# Editing a nanobody against a DUF2283 protein

The target was a DUF2283 domain-containing protein from Thermoprotei, possibly a single domain of it. Its site consisted of strands with hydrophobic and polar side chains, bordered by loops carrying acidic residues. The binder was a 118-residue nanobody, whose three binding loops are called CDR1, CDR2 and CDR3.

Target sequence: MSDQENKKFNIYDLNNLWIEYDKQNDSLYIYFAPENVEAEESFLIGDDVIVAVKDDSLISITIMNFSKRIGVELC

Starting nanobody: QVQLVEYGGGSVQAGGYLRLSCVASGSIRNLISMGWYRQAPGKERELVASITSSDSTKYADSVKGRFTISRDNAKNTVYLQMNSLKPEDTAVYYCAALVLRRGLTLYWGQGTQVTVSS

Computed backbone of the complex, before any changes:
């Protein structure tokens, strides 16, 4: 891959879309892969969003501080 | 799975300086941030400074301008340069690391004592 290309990620497995909220960490996990697929890289975007990838394919997105982001107080 | 070892604690006079370091090892492939917390006797543990994998830093108001967090090129060691130390900085300092595996997990070191005498 040349450095001149805009970086785009394919979705790893659209048939394995899964969403989970982690109350302990106030984080939303969006998965595009089965649990046994390990990410090769992750990128922190701003202070709150993590994008995890394998072979240019998107494995998951993690949104931290989720309750603040949507403006609610979660118990 | 993740081990954190702190170095550099000790006793100094007010106005002095110390440098803490923390080495992370184990399953740290997706390390999101590292940082330092402190706990004085009878007080809650509080964030002192943190640095993310994208080199974004945060500091407690009480240490801004006096403490500096940084990390090595391998990004498994974090440093806290503590200048202009005050007796109120006396505490046990804990290294912490936030790691993404199948979710987020926060790991803690055993702590190192910092004592600042007047």
């Amino acid at each position: 891959m040349s450095d001149q290309e805009n970086k785009k990620f394919n979705i790893y497995d659209l048939n394995n879309l899964w969403i989970e909220y982690d109350k302990q960490n106030d984080s939303l996990y969006i998965y595009f892969a089965p649990e046994n697929v390990e990410a090769e890289e992750s990128f922190l975007i701003g202070d709150d969003v993590i994008v995890a990838v394998k072979d240019d394919s998107l494995i998951s997105i993690t949104i931290m501080n989720f309750s603040k982001r949507i403006g609610v107080e979660l118990c | 799975q993740v081990q954190l070892v702190e170095y550099g604690g000790g006793s100094v006079q007010a106005g002095g300086y110390l440098r803490l370091s923390c080495v992370a090892s184990g399953s740290i492939r997706n390390l999101i941030s590292m940082g330092w917390y402190r706990q004085a006797p009878g007080k809650e543990r509080e964030l002192v400074a943190s640095i993310t994998s994208s080199d974004s830093t945060k500091y407690a108001d009480s240490v801004k301008g006096r403490f500096t967090i940084s990390r090595d090129n391998a990004k498994n060691t974090v440093y806290l340069q503590m200048n202009s130390l005050k007796p109120e900085d006396t505490a046990v300092y804990y290294c912490a690391a936030l790691v993404l595996r199948r979710g987020l997990t926060l790991y803690w070191g055993q702590g190192t004592q910092v004592t600042v005498s007047s």

Numbering runs sequentially along each chain and follows no antibody scheme. Every structure and outcome here came from computation, not from an assay.

## Design 1: p.Asn30Val + p.Gly103Asp

The binder's Asn30, in CDR1, hydrogen-bonded to target Ser42, while its Gly103, in CDR3, grazed target Tyr29 and Tyr31. The edits were predicted to weaken binding and were dropped.

The variant could not be placed confidently on the target. Valine lacks a hydrogen-bonding side chain, and aspartate brings negative charge to an acidic surface, so either may have hurt.

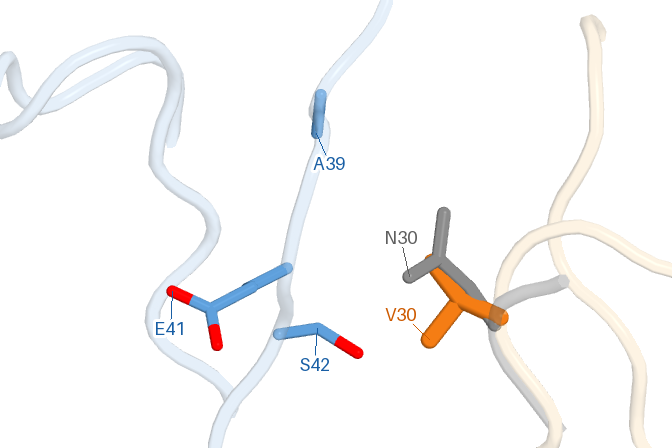
The p.Asn30Val edit, overlaid on the earlier pose near target Ala39, Glu41 and Ser42, with the old side chain gray, the new one orange and target residues blue. Only one of the repeated predictions is pictured each time, with dashes for its possible hydrogen bonds; some don't hold up in repeat predictions, and the text doesn't count them.

## Design 2: p.Ile32Val + p.Ser54Asn

Ile32 of CDR1 rested against target Leu44 and Ile50, and Ser54 of CDR2 brushed target Leu44 and Gly46. Swapped into the best design so far, these edits barely altered predicted binding and were not kept.

Val32 contacted target Ile50 and Met64 but lost Leu44. Asn54 lay against target Leu44 and hydrogen-bonded to the backbone of Leu44 and Gly46. A gain and a loss may have cancelled.

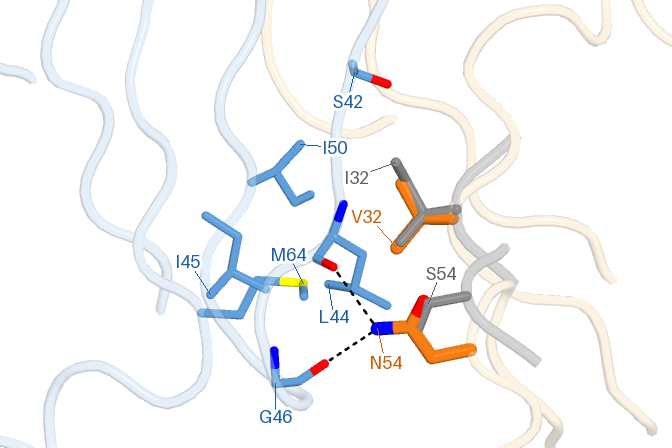
The p.Ile32Val + p.Ser54Asn edits near target Leu44, Gly46, Ile50 and Met64.

## Design 3: p.Arg102His + p.Leu104Ile

In CDR3, Arg102 formed a salt bridge with target Glu35. Leu104 nestled against target Asn25, Tyr29, Thr62 and Met64, its backbone hydrogen-bonding to the first two. The variant was predicted to bind less strongly than the starting design, which remained the best.

No reliable pose emerged. Histidine is shorter than arginine and mostly uncharged, while isoleucine branches closer to the backbone than leucine and may have fitted poorly.

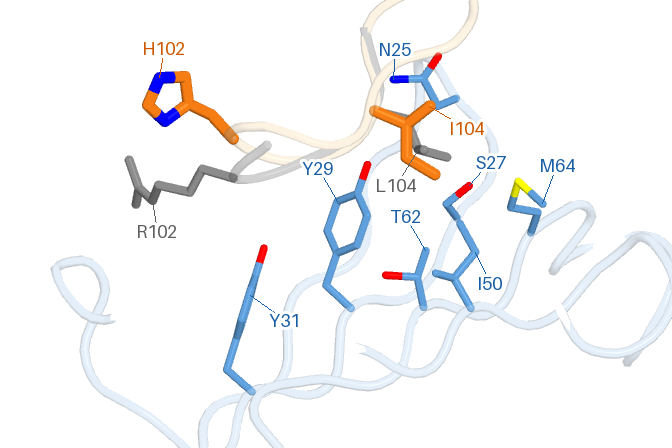
The p.Arg102His + p.Leu104Ile edits, overlaid on the earlier pose near target Asn25, Tyr29, Thr62 and Met64.

## Design 4: p.Ser56Asp + p.Leu100Glu + p.Arg102Phe

Ser56 of CDR2 hydrogen-bonded to target Asp47, Leu100 of CDR3 leaned on target Ile50, and Arg102 paired with target Glu35. Compared with the best design so far, this combination was predicted to reduce affinity and was discarded.

Its placement was uncertain. Adding two acids and removing a positive charge plausibly made the acidic site repel the binder.

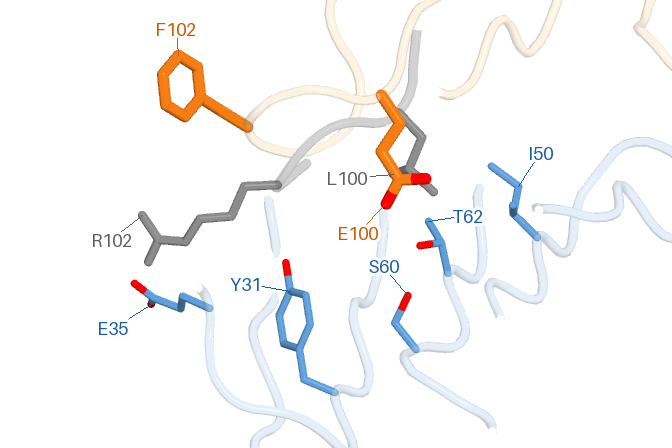
The p.Leu100Glu + p.Arg102Phe edits, overlaid on the earlier pose near target Glu35, Ile50 and Thr62.

## Design 5: p.Ile32Gln + p.Leu100Phe

Both Ile32 and Leu100 touched target Ile50, with Ile32 also reaching target Leu44. The predicted effect was weaker binding, so neither edit stayed.

The model found no convincing arrangement. Polar glutamine may have suited the hydrophobic patch poorly, or phenylalanine may have crowded it.

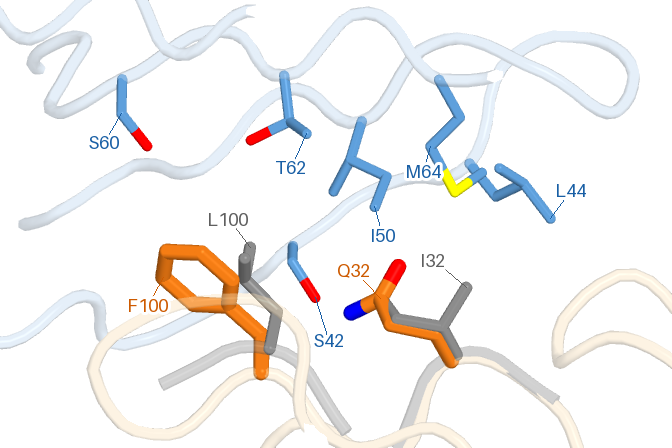
The p.Ile32Gln + p.Leu100Phe edits, overlaid on the earlier pose near target Leu44 and Ile50.

## Design 6: p.Ile32Val + p.Lys58Glu + p.Leu106Tyr

Ile32 covered target Leu44 and Ile50, Lys58 of CDR2 formed a salt bridge with target Asp47, and Leu106 of CDR3 had no stable contact. The edits weakened predicted binding and were set aside.

The pose was unresolved. Val32 had been tolerated in design 2, making the charge reversal near target Asp47 a reasonable but unproven suspect.

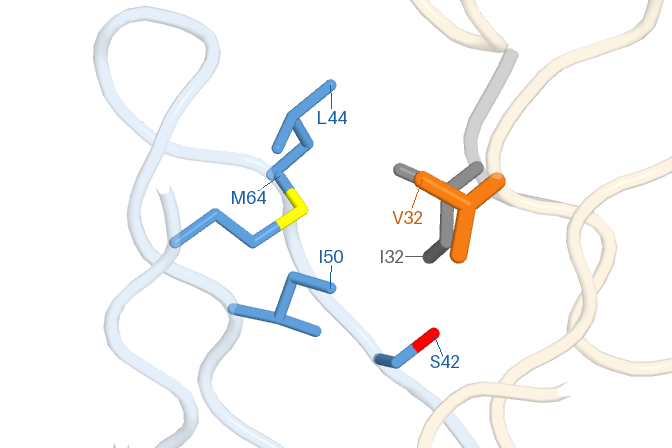
The p.Ile32Val edit near target Leu44, Ile50 and Met64.

## Design 7: p.Ser53Phe + p.Ser54Val + p.Lys58Tyr

In CDR2, Ser53 and Ser54 skimmed target Leu44, Ser54 also grazed target Gly46, and Lys58 paired with target Asp47. Introduced into the best design so far, the edits impaired modelled binding and were dropped.

No trustworthy complex resulted. The salt bridge was no longer possible, and bulky nonpolar groups may have been awkward replacements for the small serines.

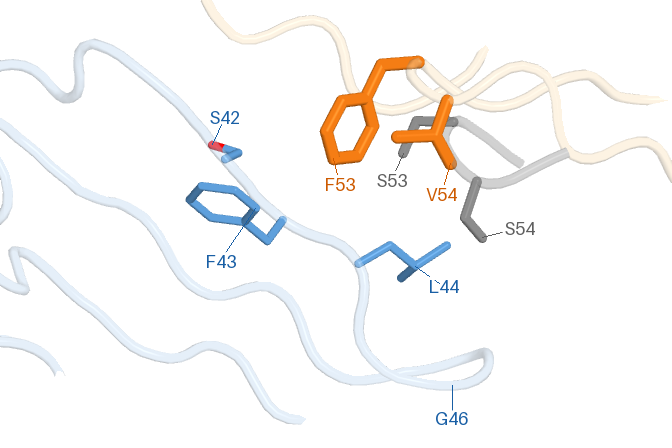
The p.Ser53Phe + p.Ser54Val edits near target Phe43, Leu44 and Gly46.

## Design 8: p.Ser54Asn + p.Leu100Gln

Ser54 lightly touched target Leu44 and Gly46, and Leu100 sat against target Ile50. The variant was predicted to bind more strongly and became the best design so far.

Asn54 again hydrogen-bonded to the backbone of target Leu44 and Gly46. Gln100 kept target Ile50 and added hydrogen bonds to target Ser42 and Thr62. The binder's Arg101 and Arg102 gained hydrogen bonds to the backbone of target Ala39 and Glu35 respectively, while its Leu104 lost the bond to target Asn25. Glutamine probably suited this mixed surface because its stem can pack while its amide reaches polar neighbors, although neither edit was tested alone.

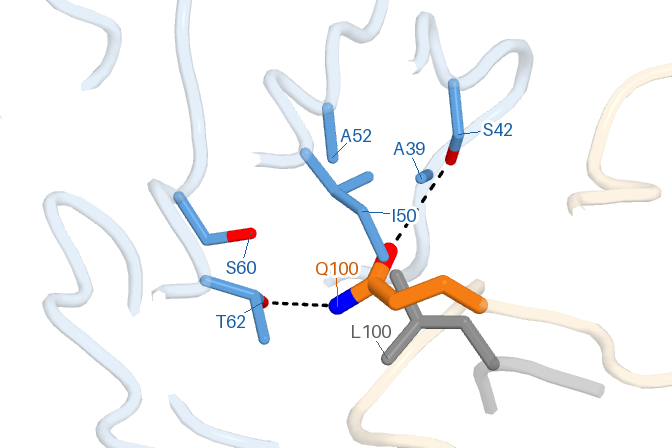
The p.Leu100Gln edit near target Ser42, Ile50 and Thr62.

## Design 9: p.Ile32Val + p.Leu98Phe

Ile32 lay on target Leu44 and Ile50, while Leu98 of CDR3 just reached target Met64. Compared with the best design so far, the pair was predicted to reduce affinity sharply and was discarded.

The binder could not be positioned with confidence. A ring at position 98 may have disturbed CDR3, though the shorter Val32 could have contributed.

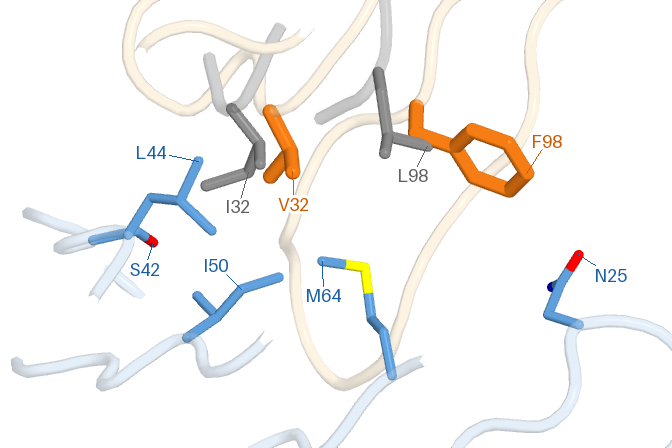
The p.Ile32Val + p.Leu98Phe edits near target Leu44, Ile50 and Met64.

## Design 10: p.Arg29Lys + p.Leu31Ile + p.Gly103Ile

By now Arg29 of CDR1 formed a salt bridge with target Glu41 and a backbone-to-backbone hydrogen bond with target Ser42. Its neighbor Leu31 had no lasting contact, and Gly103 grazed target Tyr29 and Tyr31. The expected effect was stronger binding, and all three edits were carried forward.

Lys29 lost the salt bridge but kept the backbone bond and still lay against target Glu41. Ile31 stayed clear of the target, while Ile103 settled against target Tyr29. The binder's Arg101 exchanged its bond to target Ala39 for packing on Glu38, Arg102 gained a backbone bond to target Tyr31, and Gln100 lost its side-chain bond to target Ser42. Covering an aromatic ring with isoleucine was a plausible source of the gain.

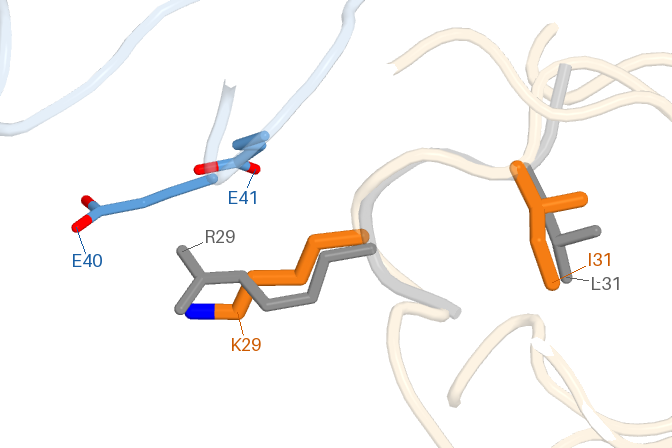
The p.Arg29Lys + p.Leu31Ile edits near target Glu40 and Glu41.

## Design 11: p.Thr52Asn + p.Gln100Leu + p.Ile103Gly

Thr52 of CDR2 touched target Leu44, Gln100 engaged target Ser42, Ile50 and Thr62, and Ile103 covered target Tyr29. The edits greatly weakened predicted binding and were not kept.

Asn52 still touched target Leu44, but Leu100 retained only target Ile50, and Gly103 traded its packing for a backbone bond to target Tyr31. The binder's Lys29 lost its contacts, and Asn54 stopped packing against target Leu44. The decline supported the value of Gln100 and Ile103 without separating them from the edit at position 52.

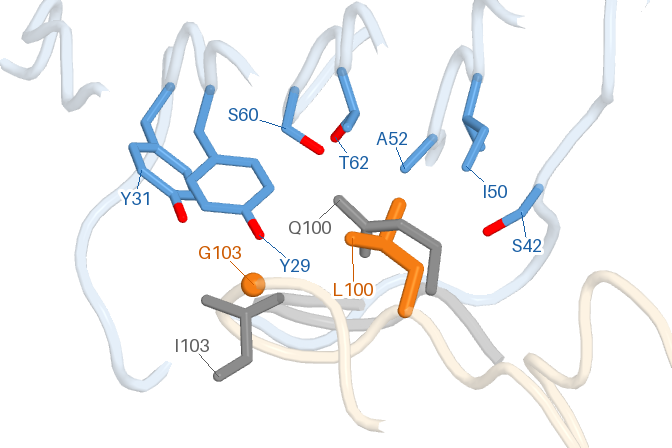
The p.Gln100Leu + p.Ile103Gly edits near target Tyr29, Ser42, Ile50 and Thr62.

## Design 12: p.Thr57Ile + p.Lys58Asp

Neither Thr57 nor Lys58, both in CDR2, held a stable target contact at this stage. Swapped into the best design so far, the edits left modelled binding about the same and were not adopted.

The new residues also stayed off the target. Reversing the charge was probably tolerated because the earlier salt bridge to target Asp47 had already gone.

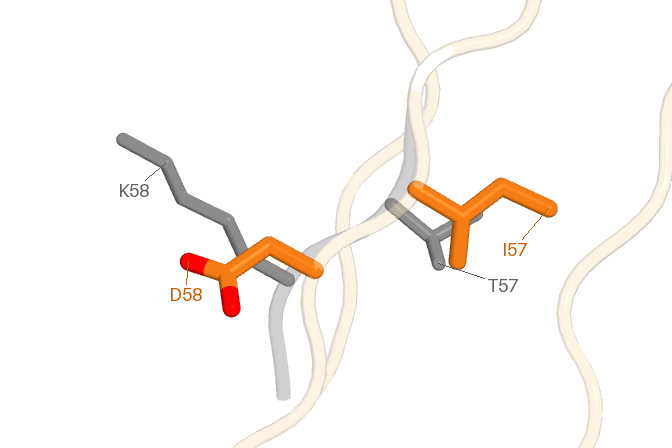
The p.Thr57Ile + p.Lys58Asp edits, with no target residue near enough to draw.

## Design 13: p.Thr105Val + p.Leu106Tyr

Thr105 and Leu106, in CDR3, had no persistent target contacts. The variant was predicted to bind more strongly than the best design so far and replaced it.

Neither new residue engaged the target, so direct contacts did not explain the gain. Elsewhere, the binder's Asn30 gained packing against target Glu41 and hydrogen bonds to the backbone of Ala39 and Glu41. Gln100 lost its backbone bond to target Ser42, and Arg101 and Leu104 lost packing on target Glu38 and Asn25 respectively. The edits may have shifted how the loops sat.

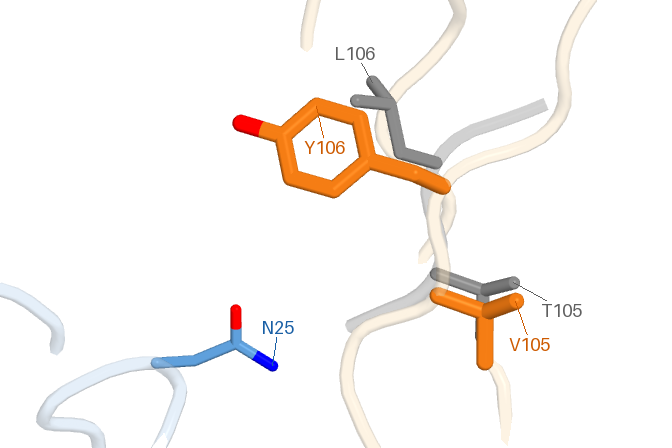
The p.Thr105Val + p.Leu106Tyr edits near target Asn25.

## Design 14: p.Arg101Lys + p.Ile103Val

In CDR3, Arg101 formed a salt bridge with target Glu38, and Ile103 rested on target Tyr29. Compared with the best design so far, the pair was predicted to roughly preserve affinity and was not retained.

Lys101 made no stable contact, whereas Val103 still covered target Tyr29. This suggested that the salt bridge was dispensable and that a smaller branched side chain sufficed at position 103.

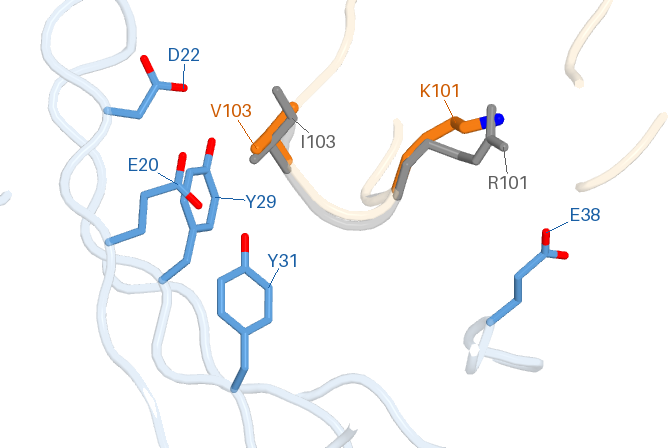
The p.Arg101Lys + p.Ile103Val edits near target Tyr29 and Glu38.

## Design 15: p.Asn30Asp + p.Tyr106Phe

Asn30 hydrogen-bonded to the backbone of target Ala39, Glu41 and Ser42 and to the Ser42 side chain, while Tyr106 had no steady partner. The predicted effect was much weaker binding, and the edits were dropped.

No dependable pose was found. Aspartate cannot donate side-chain hydrogen bonds as asparagine does, and it would sit near target Glu40 and Glu41. That seemed the likelier cause, although losing the tyrosine hydroxyl could have mattered.

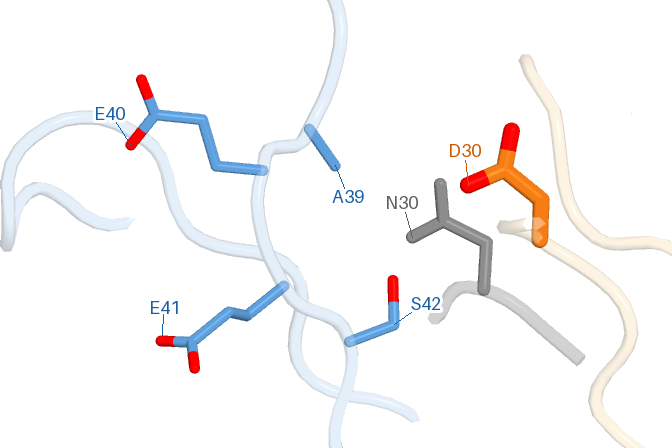
The p.Asn30Asp edit near target Ala39, Glu40, Glu41 and Ser42.

## Design 16: p.Lys29Tyr + p.Asn30Gln + p.Ile32Gln

In CDR1, Lys29 held target Glu41 and Ser42, Asn30 bonded to target Ala39, Glu41 and Ser42, and Ile32 covered target Leu44 and Ile50. The edits severely weakened predicted binding and were discarded.

The complex could not be modelled confidently. A longer amide at position 30 may have misaligned the hydrogen bonds, while the other edits removed a positive charge and a hydrophobic contact.

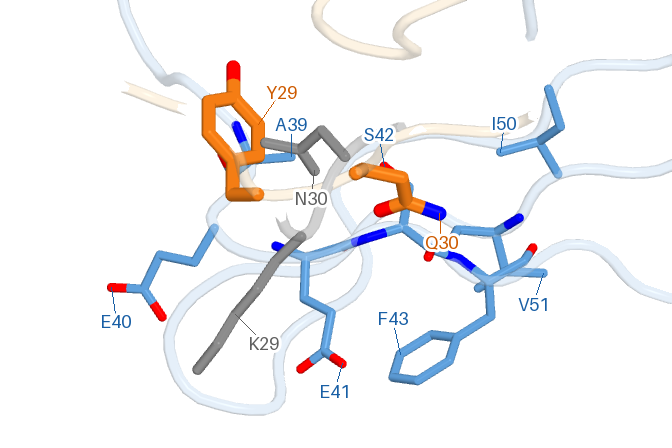
The p.Lys29Tyr + p.Asn30Gln edits, overlaid on the earlier pose near target Ala39, Glu40, Glu41 and Ser42.

## The resulting nanobody

Design 13 was the best overall, carrying p.Arg29Lys + p.Leu31Ile + p.Ser54Asn + p.Leu100Gln + p.Gly103Ile + p.Thr105Val + p.Leu106Tyr. It was predicted to bind far better than the starting design, with moderate confidence in its interface.

Final nanobody: QVQLVEYGGGSVQAGGYLRLSCVASGSIKNIISMGWYRQAPGKERELVASITSNDSTKYADSVKGRFTISRDNAKNTVYLQMNSLKPEDTAVYYCAALVQRRILVYYWGQGTQVTVSS

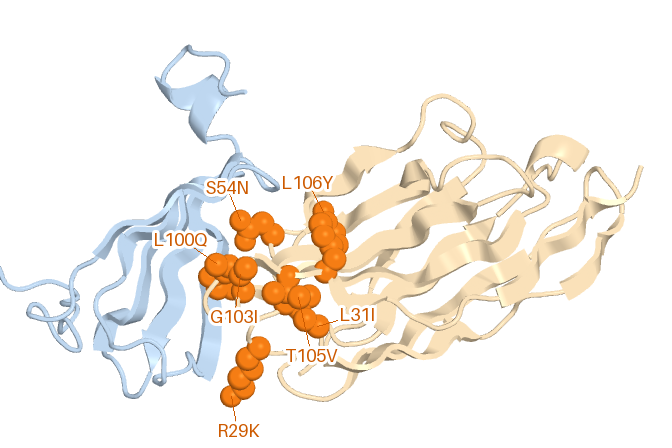
The whole final complex, with the target pale blue, the binder pale orange and side chains that differ from the start as orange spheres.

## What this target wants from a binder

The predictions favored short-range packing combined with well-placed amides. In CDR1, that meant Asn30 bonding to target Ala39, Glu41 and Ser42, the Lys29 backbone pairing with target Ser42, and hydrophobic Ile32 over target Leu44 and Ile50. In CDR2, Thr52 lay against target Leu44, and Asn54 reached the backbone of Leu44 and Gly46.

In CDR3, they favored Gln100 spanning target Ile50 and Thr62, Arg102 against target Trp18 and Glu35, isoleucine or valine at position 103 on target Tyr29, and Leu104 against target Tyr29, Thr62 and Met64. Val105 and Tyr106 appeared to help indirectly, while the salt bridges from positions 29, 58 and 101 seemed expendable in the later designs.

The predictions disfavored acids at positions facing the target, replacing Asn30, glutamine at position 32, and aromatic rings at positions 53, 98 and 100. Because edits always came in groups, each of these preferences remained an inference.